# Fitting a nanobody to a Streptosporangium winged helix protein

A helix-borne glutamate, with arginines nearby, marks this site on a winged helix-turn-helix domain-containing protein from Streptosporangium. The binder is a nanobody (VHH). All structures and outcomes here come from computation, not experiment.

Target: MMVEKTGRPAYLQIVDELRGQIRAGSLQPGAALPSTAQLCERFDVSASVVKAAISVLRTEGLVVGQQGKGVFVRQAPAEPSEPVAPEMASEILEQLTQMRHSLKQMGDRLSALEAAVFEERG

Starting nanobody: QVQLVESGGGLVQAGGSLRLSCAASGFTLSIGAMYWYRQAPGKEREWVAAIYFVTEGIEYADSVKGRFTISRDNAKNTVYLQMNSLKPEDTAVYYCYVFAGRGYWGQGTQVTVSA

Modelled complex:
Amino acid sequence: MMVEKTGRPAYLQIVDELRGQIRAGSLQPGAALPSTAQLCERFDVSASVVKAAISVLRTEGLVVGQQGKGVFVRQAPAEPSEPVAPEMASEILEQLTQMRHSLKQMGDRLSALEAAVFEERG
Amino acid sequence: QVQLVESGGGLVQAGGSLRLSCAASGFTLSIGAMYWYRQAPGKEREWVAAIYFVTEGIEYADSVKGRFTISRDNAKNTVYLQMNSLKPEDTAVYYCYVFAGRGYWGQGTQVTVSA
Repeated sequence: MMVEKTGRPAYLQIVDELRGQIRAGSLQPGAALPSTAQLCERFDVSASVVKAAISVLRTEGLVVGQQGKGVFVRQAPAEPSEPVAPEMASEILEQLTQMRHSLKQMGDRLSALEAAVFEERG
Repeated sequence: QVQLVESGGGLVQAGGSLRLSCAASGFTLSIGAMYWYRQAPGKEREWVAAIYFVTEGIEYADSVKGRFTISRDNAKNTVYLQMNSLKPEDTAVYYCYVFAGRGYWGQGTQVTVSA
């Protein structure tokens, strides 16, 4: 019903509809999209058409896939204003610290190589 | 390397107009999307408008619909936001945000609308 037989490809019409729902607030940030099967039934199209539409929405930064859970409306890109839960924050900070340490070691090695190659003085 | 540079902000009286630019370098505005956001003093950053490059869609927040127009110039790799009928409530730092595999923010341009 929602897909018209026009010159505009079916998958783009589905993109238009879902994008409109996201901007109007019917699909809130963090909400799950209807399943592929539900979208196929709603728009009377194949799974490949639905997957193409979802791929466009993902490329536009409007949705994100979560393994085993489906496709969700992406949260608005905002600066962090609230910390995660304390236990989760501690685990995340430990992982980030390990990653930062590794990146710093690599950066120090690159800086030393650059100094040696270019013979620069402070 | 992706860089976004906003320009065109300034001081304008209520009812006036400004045209903001967001010039991109390091990639071509051909897939993904560009968004305009704004942040007023003491408030959270809010979405204003979007342009989607492949689908060619354009969307606006209800608060600016009919007053703001988003457009692009592919030759200059630039997106514009034409702001008409400006109100004091539109006073904010305006940011462009590009999603092309990941998100990138510009540095922002100040828009001040005096009563």

Numbering is sequential along each chain, with no antibody scheme. Initially, the binder's CDR2 loop faces target R19, R23 and E60, while CDR1 also meets E60 and CDR3 touches target T59 to G61, R74 and P77. Each mutant is built from and compared with the working design, the best nanobody so far.

## Y52->T + T55->S

Problem: Rate these swaps as positive, negative or null for affinity.

Solution: Negative, by prediction. Binder Y52 hydrogen-bonds to target R23, and binder T55 to target R19 and E60. The mutant has no reliable pose, perhaps through losing the ring, though neither swap is isolated.

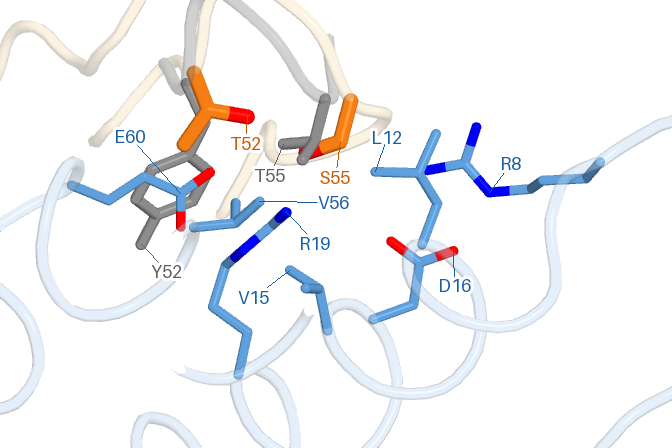
Y52->T + T55->S overlaid on the earlier pose near target R19 and E60, with old side chains gray, new ones orange and target residues blue. The close-ups each come from a single predicted structure, whose polar contacts are dashed; only those that persist from model to model count as bonds in the text.

## G57->S

Problem: Is this mutant's binding stronger or weaker?

Solution: Stronger, as modelled. Glycine only grazes target R19, whereas serine hydrogen-bonds to it. That apparently outweighs losing binder Y52's contact with target L62 and binder T55's bond to target E60. S57 joins the working design.

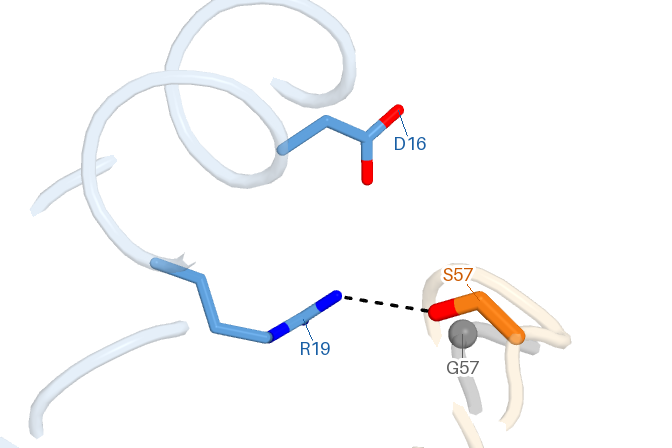
G57->S beside target D16 and R19.

## F99->D

Problem: Keep or toss, binding-wise?

Solution: Toss; predicted binding worsens greatly. Binder F99 rests against target E60, G61 and R74, while the mutant cannot be placed confidently. Aspartate probably sacrifices ring packing and brings negative charge too near E60.

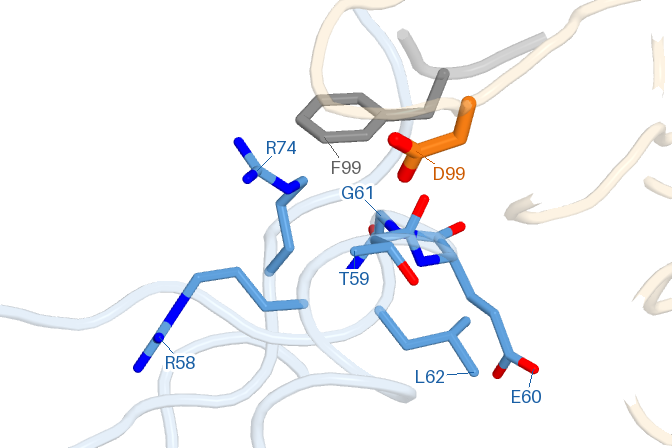
F99->D overlaid near target E60, G61 and R74.

## E59->I + Y97->N + F99->Y

Problem: Is this trio positive, negative or null for affinity?

Solution: Strongly negative in the model, with no dependable pose. Isoleucine cannot keep binder E59's salt bridge to target R23, and asparagine removes a ring from target P77. The effect of binder Y99 cannot be separated from these.

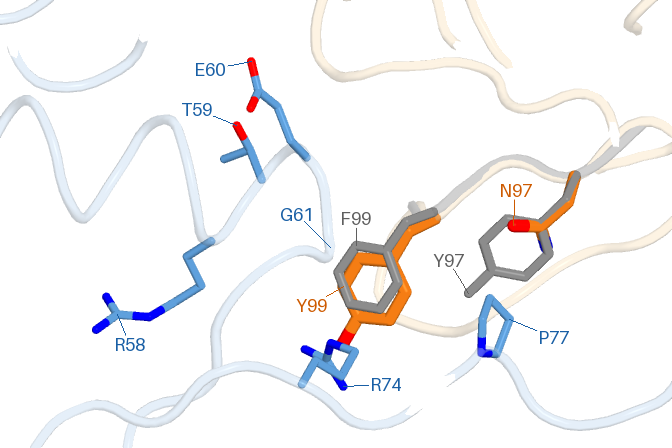
Y97->N + F99->Y overlaid near target E60, R74 and P77.

## G32->T + V54->N + T55->S

Problem: Pick the word for binding: stronger or weaker?

Solution: Much weaker, by prediction. Binder G32 skims target T59 and E60, binder V54 meets target V56, and binder T55 bonds to target R19. The new contacts are uncertain, but making the valine contact polar may contribute.

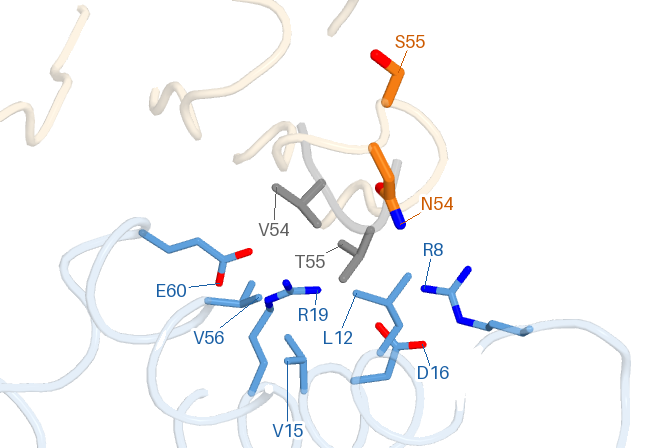
V54->N + T55->S overlaid near target R19 and V56.

## Y97->F + F99->H

Problem: Should this pair be kept or tossed?

Solution: Keep both; computed binding improves. Binder F97 still covers target P77. Histidine retains packing on target E60 and G61 and adds hydrogen bonds to the target backbone at T59 and G61. As the pose shifts, binder G101 also bonds backbone to backbone with target T59. These bonds plausibly help, although neither swap is tested alone.

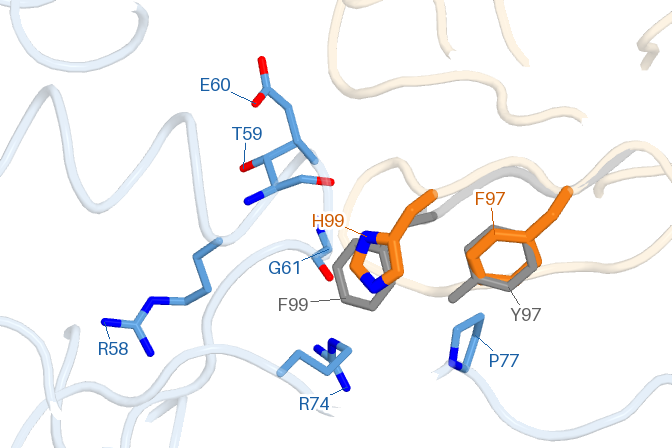
Y97->F + F99->H near target T59, G61 and P77, with the old binder on the new pose.

## F27->N + I31->F + Y52->H

Problem: Rate the effect on affinity: positive, negative or null?

Solution: Predicted to be very negative, leaving the pose unresolved. Binder F27 has no steady contact, and binder I31 touches target T59. Phenylalanine might crowd that spot, or histidine might fall short of binder Y52's bond to target R23.

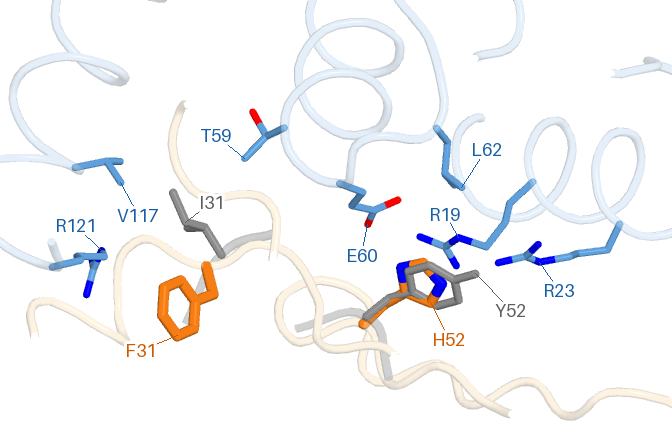
I31->F + Y52->H overlaid near target R23, T59 and E60.

## A33->S + H99->F

Problem: Stronger or weaker binding?

Solution: Far weaker, as computed, with no trustworthy pose. Phenylalanine cannot make binder H99's hydrogen bonds to the target backbone, and serine adds a hydroxyl where binder A33 meets target E60. Either could hurt.

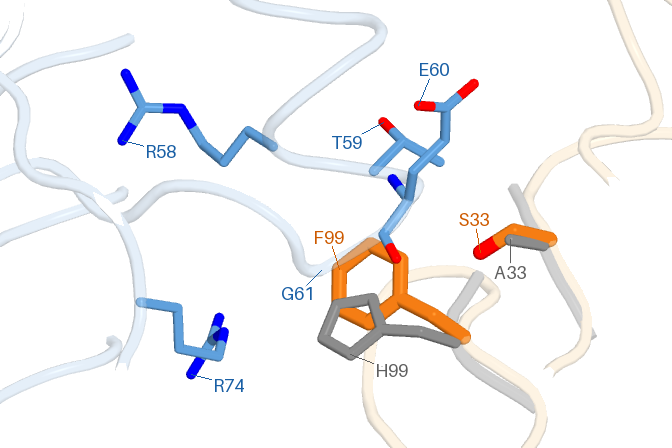
A33->S + H99->F overlaid near target T59, E60 and G61.

## F97->Y + Y104->H

Problem: For binding, keep or toss?

Solution: Keep both; modelled binding improves. Either ring at binder position 97 lies on target P77, and neither residue at binder position 104 makes steady contact. The pose shifts and binder I31 reaches target I92, but the contacts do not clearly explain the gain.

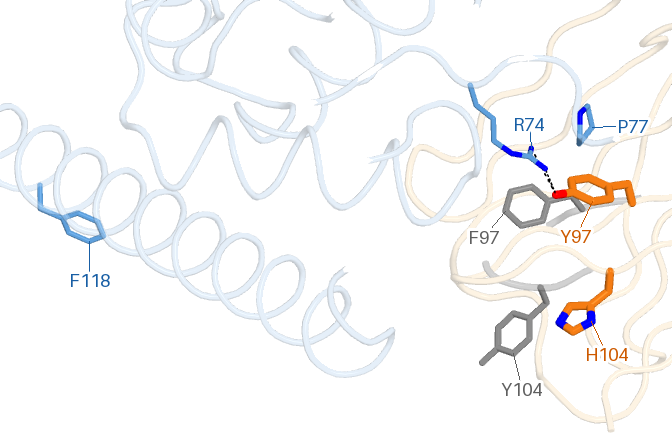
F97->Y + Y104->H with target R74, P77 and F118.

## A33->K + Y35->W

Problem: Positive, negative or null for affinity?

Solution: Sharply negative, by prediction. Binder A33 sits against target E60, whose backbone bonds to binder Y35. Both replacements are bulkier and tryptophan lacks the hydroxyl, which may explain why no convincing pose emerges.

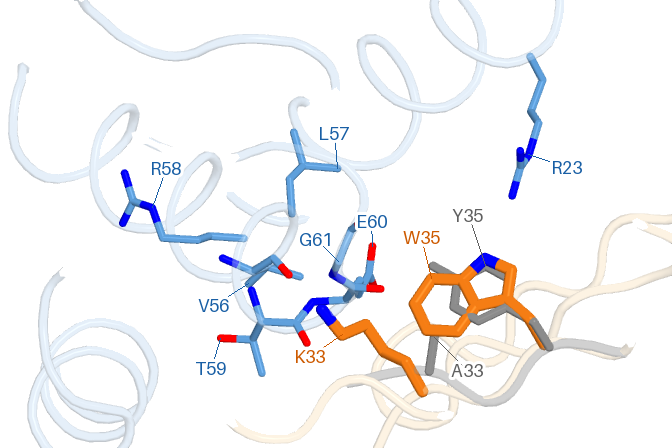
A33->K + Y35->W overlaid near target R23 and E60.

## Y52->L + R102->G

Problem: Does binding become stronger or weaker?

Solution: Much weaker in the model, and the placement is uncertain. Leucine cannot reproduce binder Y52's hydrogen bond to target R23, while glycine removes binder R102's side chain from target E82. Both losses could matter.

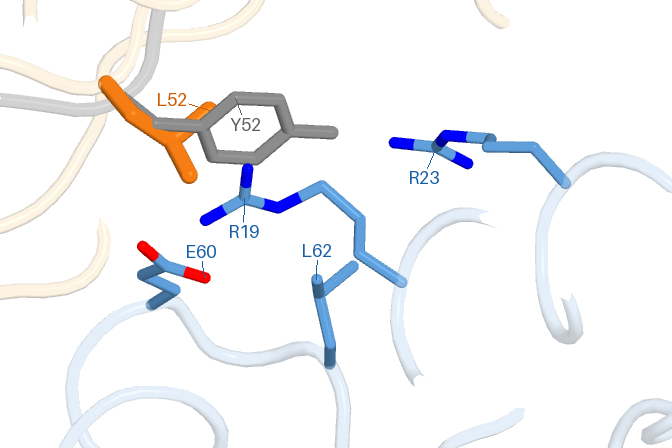
Y52->L overlaid near target R19, R23 and E60.

## M34->L + T55->S + H99->Y

Problem: Keep or toss this trio?

Solution: Keep all three; predicted binding improves. Binder position 34 makes no steady contact either way. Binder S55 gives up threonine's packing on target L12 and V15, retains bonds to target R8 and R19, and adds side-chain and backbone bonds to target E60. Binder Y99 trades histidine's backbone bonds for broader packing and a hydrogen bond to target R74.

In the shifted pose, binder V54 gains a backbone bond to target E60, and binder R45 and Y52 reach target P80 and L62, respectively. Binder I31 and S57 release target I92 and R19.

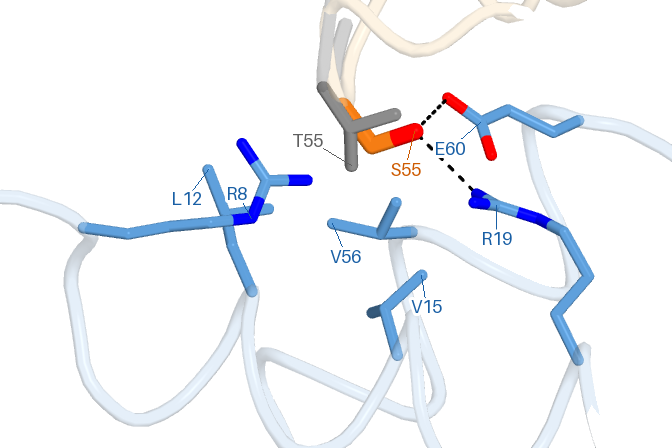
T55->S near target R8, R19 and E60, with the old binder on the new pose.

## S57->F + E59->Q

Problem: Rate this pair for affinity: positive, negative or null?

Solution: Heavily negative, as modelled, without a reliable pose. Phenylalanine lacks the hydroxyl of binder S57, now bonded to target R8, and neutral glutamine cannot form the salt bridge to target R23. Both arginines probably lose suitable partners.

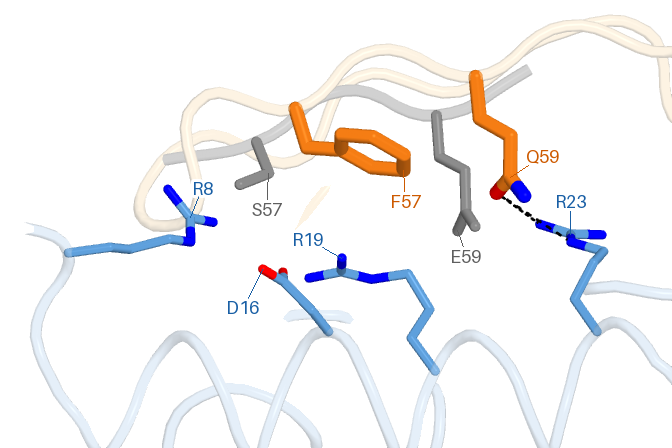
S57->F + E59->Q with target R8, R19 and R23.

## Y35->A + F53->M

Problem: Which describes binding, stronger or weaker?

Solution: Far weaker, by computation, with no settled placement. Binder F53 hardly reaches target E60, whereas binder Y35 bonds to its backbone, so truncating the tyrosine seems the likelier cause.

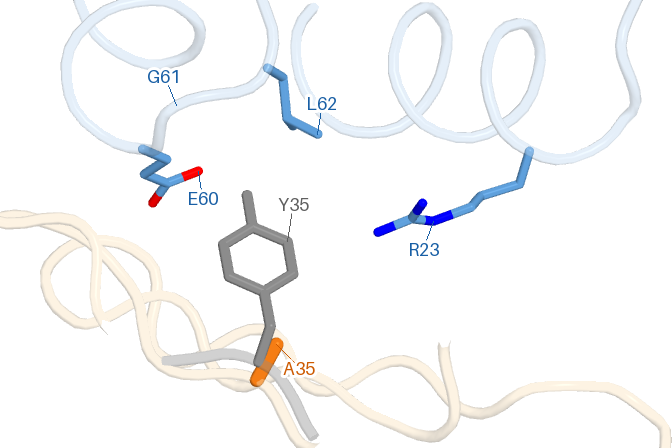
Y35->A overlaid near target E60 and G61.

## A33->S + Y99->F

Problem: Binding-wise, keep or toss?

Solution: Toss; expected binding falls steeply and the pose is uncertain. Binder Y99 loses the hydroxyl suited to bonding with target R74, and binder A33 turns polar against target E60. Both mutants containing A33->S fare badly, but both also change position 99.

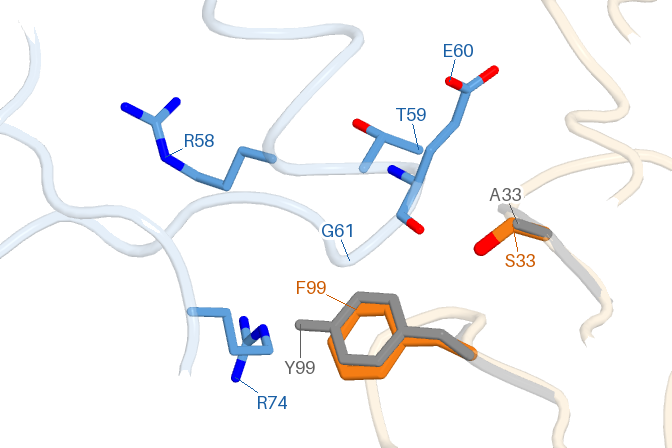
A33->S + Y99->F overlaid near target E60 and R74.

## G32->K

Problem: Is this swap positive, negative or null for affinity?

Solution: Negative, by prediction. Glycine only brushes target T59 and E60, while lysine leans on T59. The pose shifts and binder S57 regains its bond to target R19. These added contacts do not explain the decline.

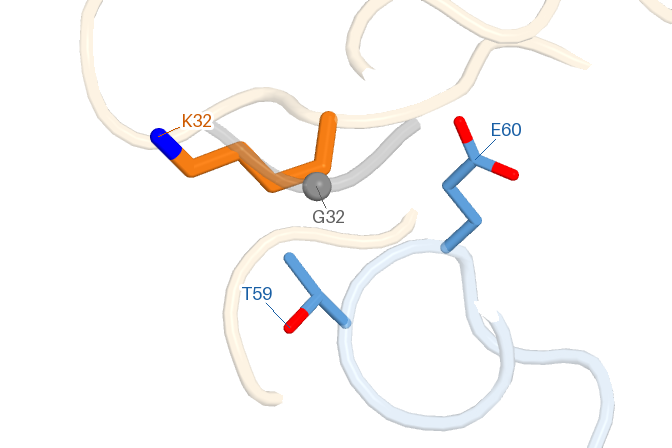
G32->K beside target T59 and E60.

## Y35->F + S55->F

Problem: Is binding stronger or weaker here?

Solution: Much weaker, as computed, with no credible pose. Both swaps remove hydroxyls that bond to target E60, and a ring at binder position 55 may also crowd target R19.

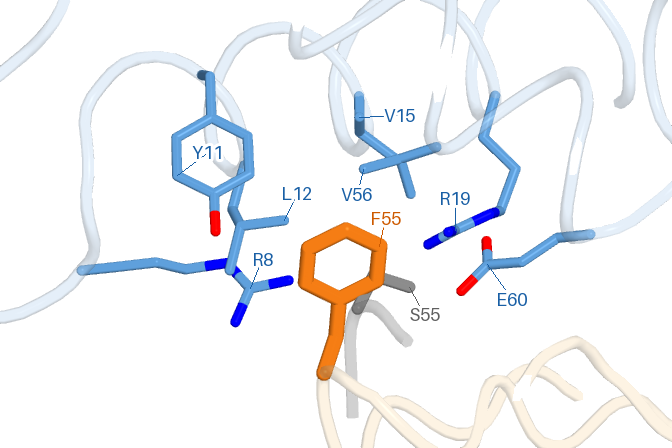
S55->F overlaid near target R8, R19 and E60.

## S55->T

Problem: Keep or toss this reversal?

Solution: Toss; predicted binding worsens greatly. Threonine retains the bond to target R19 but loses those to target R8 and E60. The pose shifts, costing binder V54 its packing on target V56 and bond to target E60, and binder R45 its contact with target P80. Threonine serves in earlier designs, so its extra methyl seems to conflict with this particular arrangement.

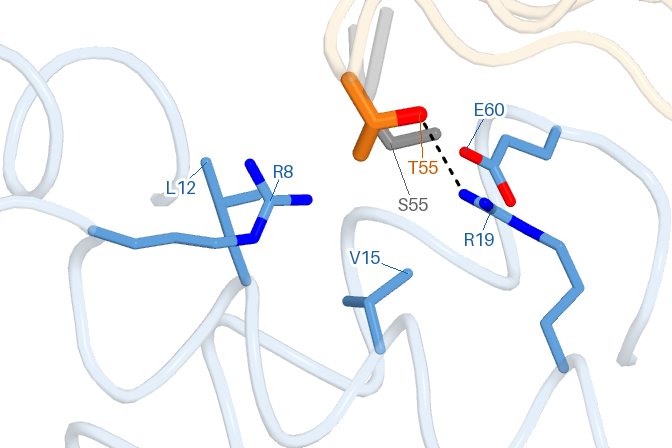
S55->T near target R8, R19 and E60, with the old binder on the new pose.

## What this target wants

The best design overall carries M34->L + T55->S + G57->S + F99->Y + Y104->H. It is predicted to bind far better than the start, with moderate confidence in its interface.

Final nanobody: QVQLVESGGGLVQAGGSLRLSCAASGFTLSIGALYWYRQAPGKEREWVAAIYFVSESIEYADSVKGRFTISRDNAKNTVYLQMNSLKPEDTAVYYCYVYAGRGHWGQGTQVTVSA

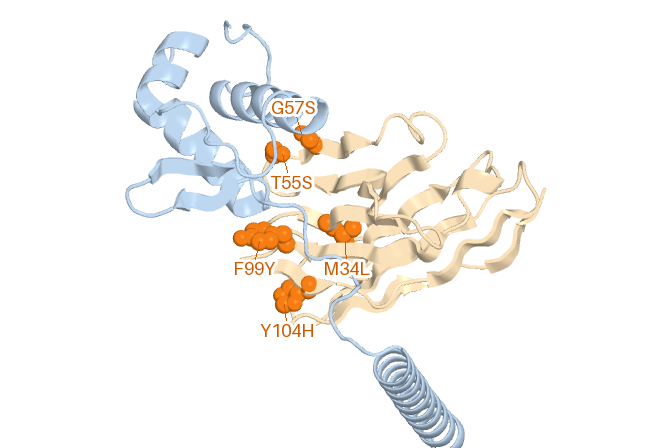
The final complex, with the target pale blue, the binder pale orange and side chains that differ from the start as orange spheres.

The predictions favor surrounding target E60 with a small binder A33, a nonpolar V54 and hydrogen-bonding Y35 and S55. The target's arginines suit polar partners: binder S55 and S57 for target R8 and R19, binder Y52 and acidic E59 for target R23, and binder Y99 for target R74. Binder rings Y37, Y97 and W105 cover target P77.

Single swaps give the clearest support for serine at binder positions 55 and 57, and for avoiding aspartate at 99 and lysine at 32. Combined swaps suggest also avoiding bulk at binder positions 33, 55 and 57, replacement of Y35 or Y52, and loss of the charge on E59.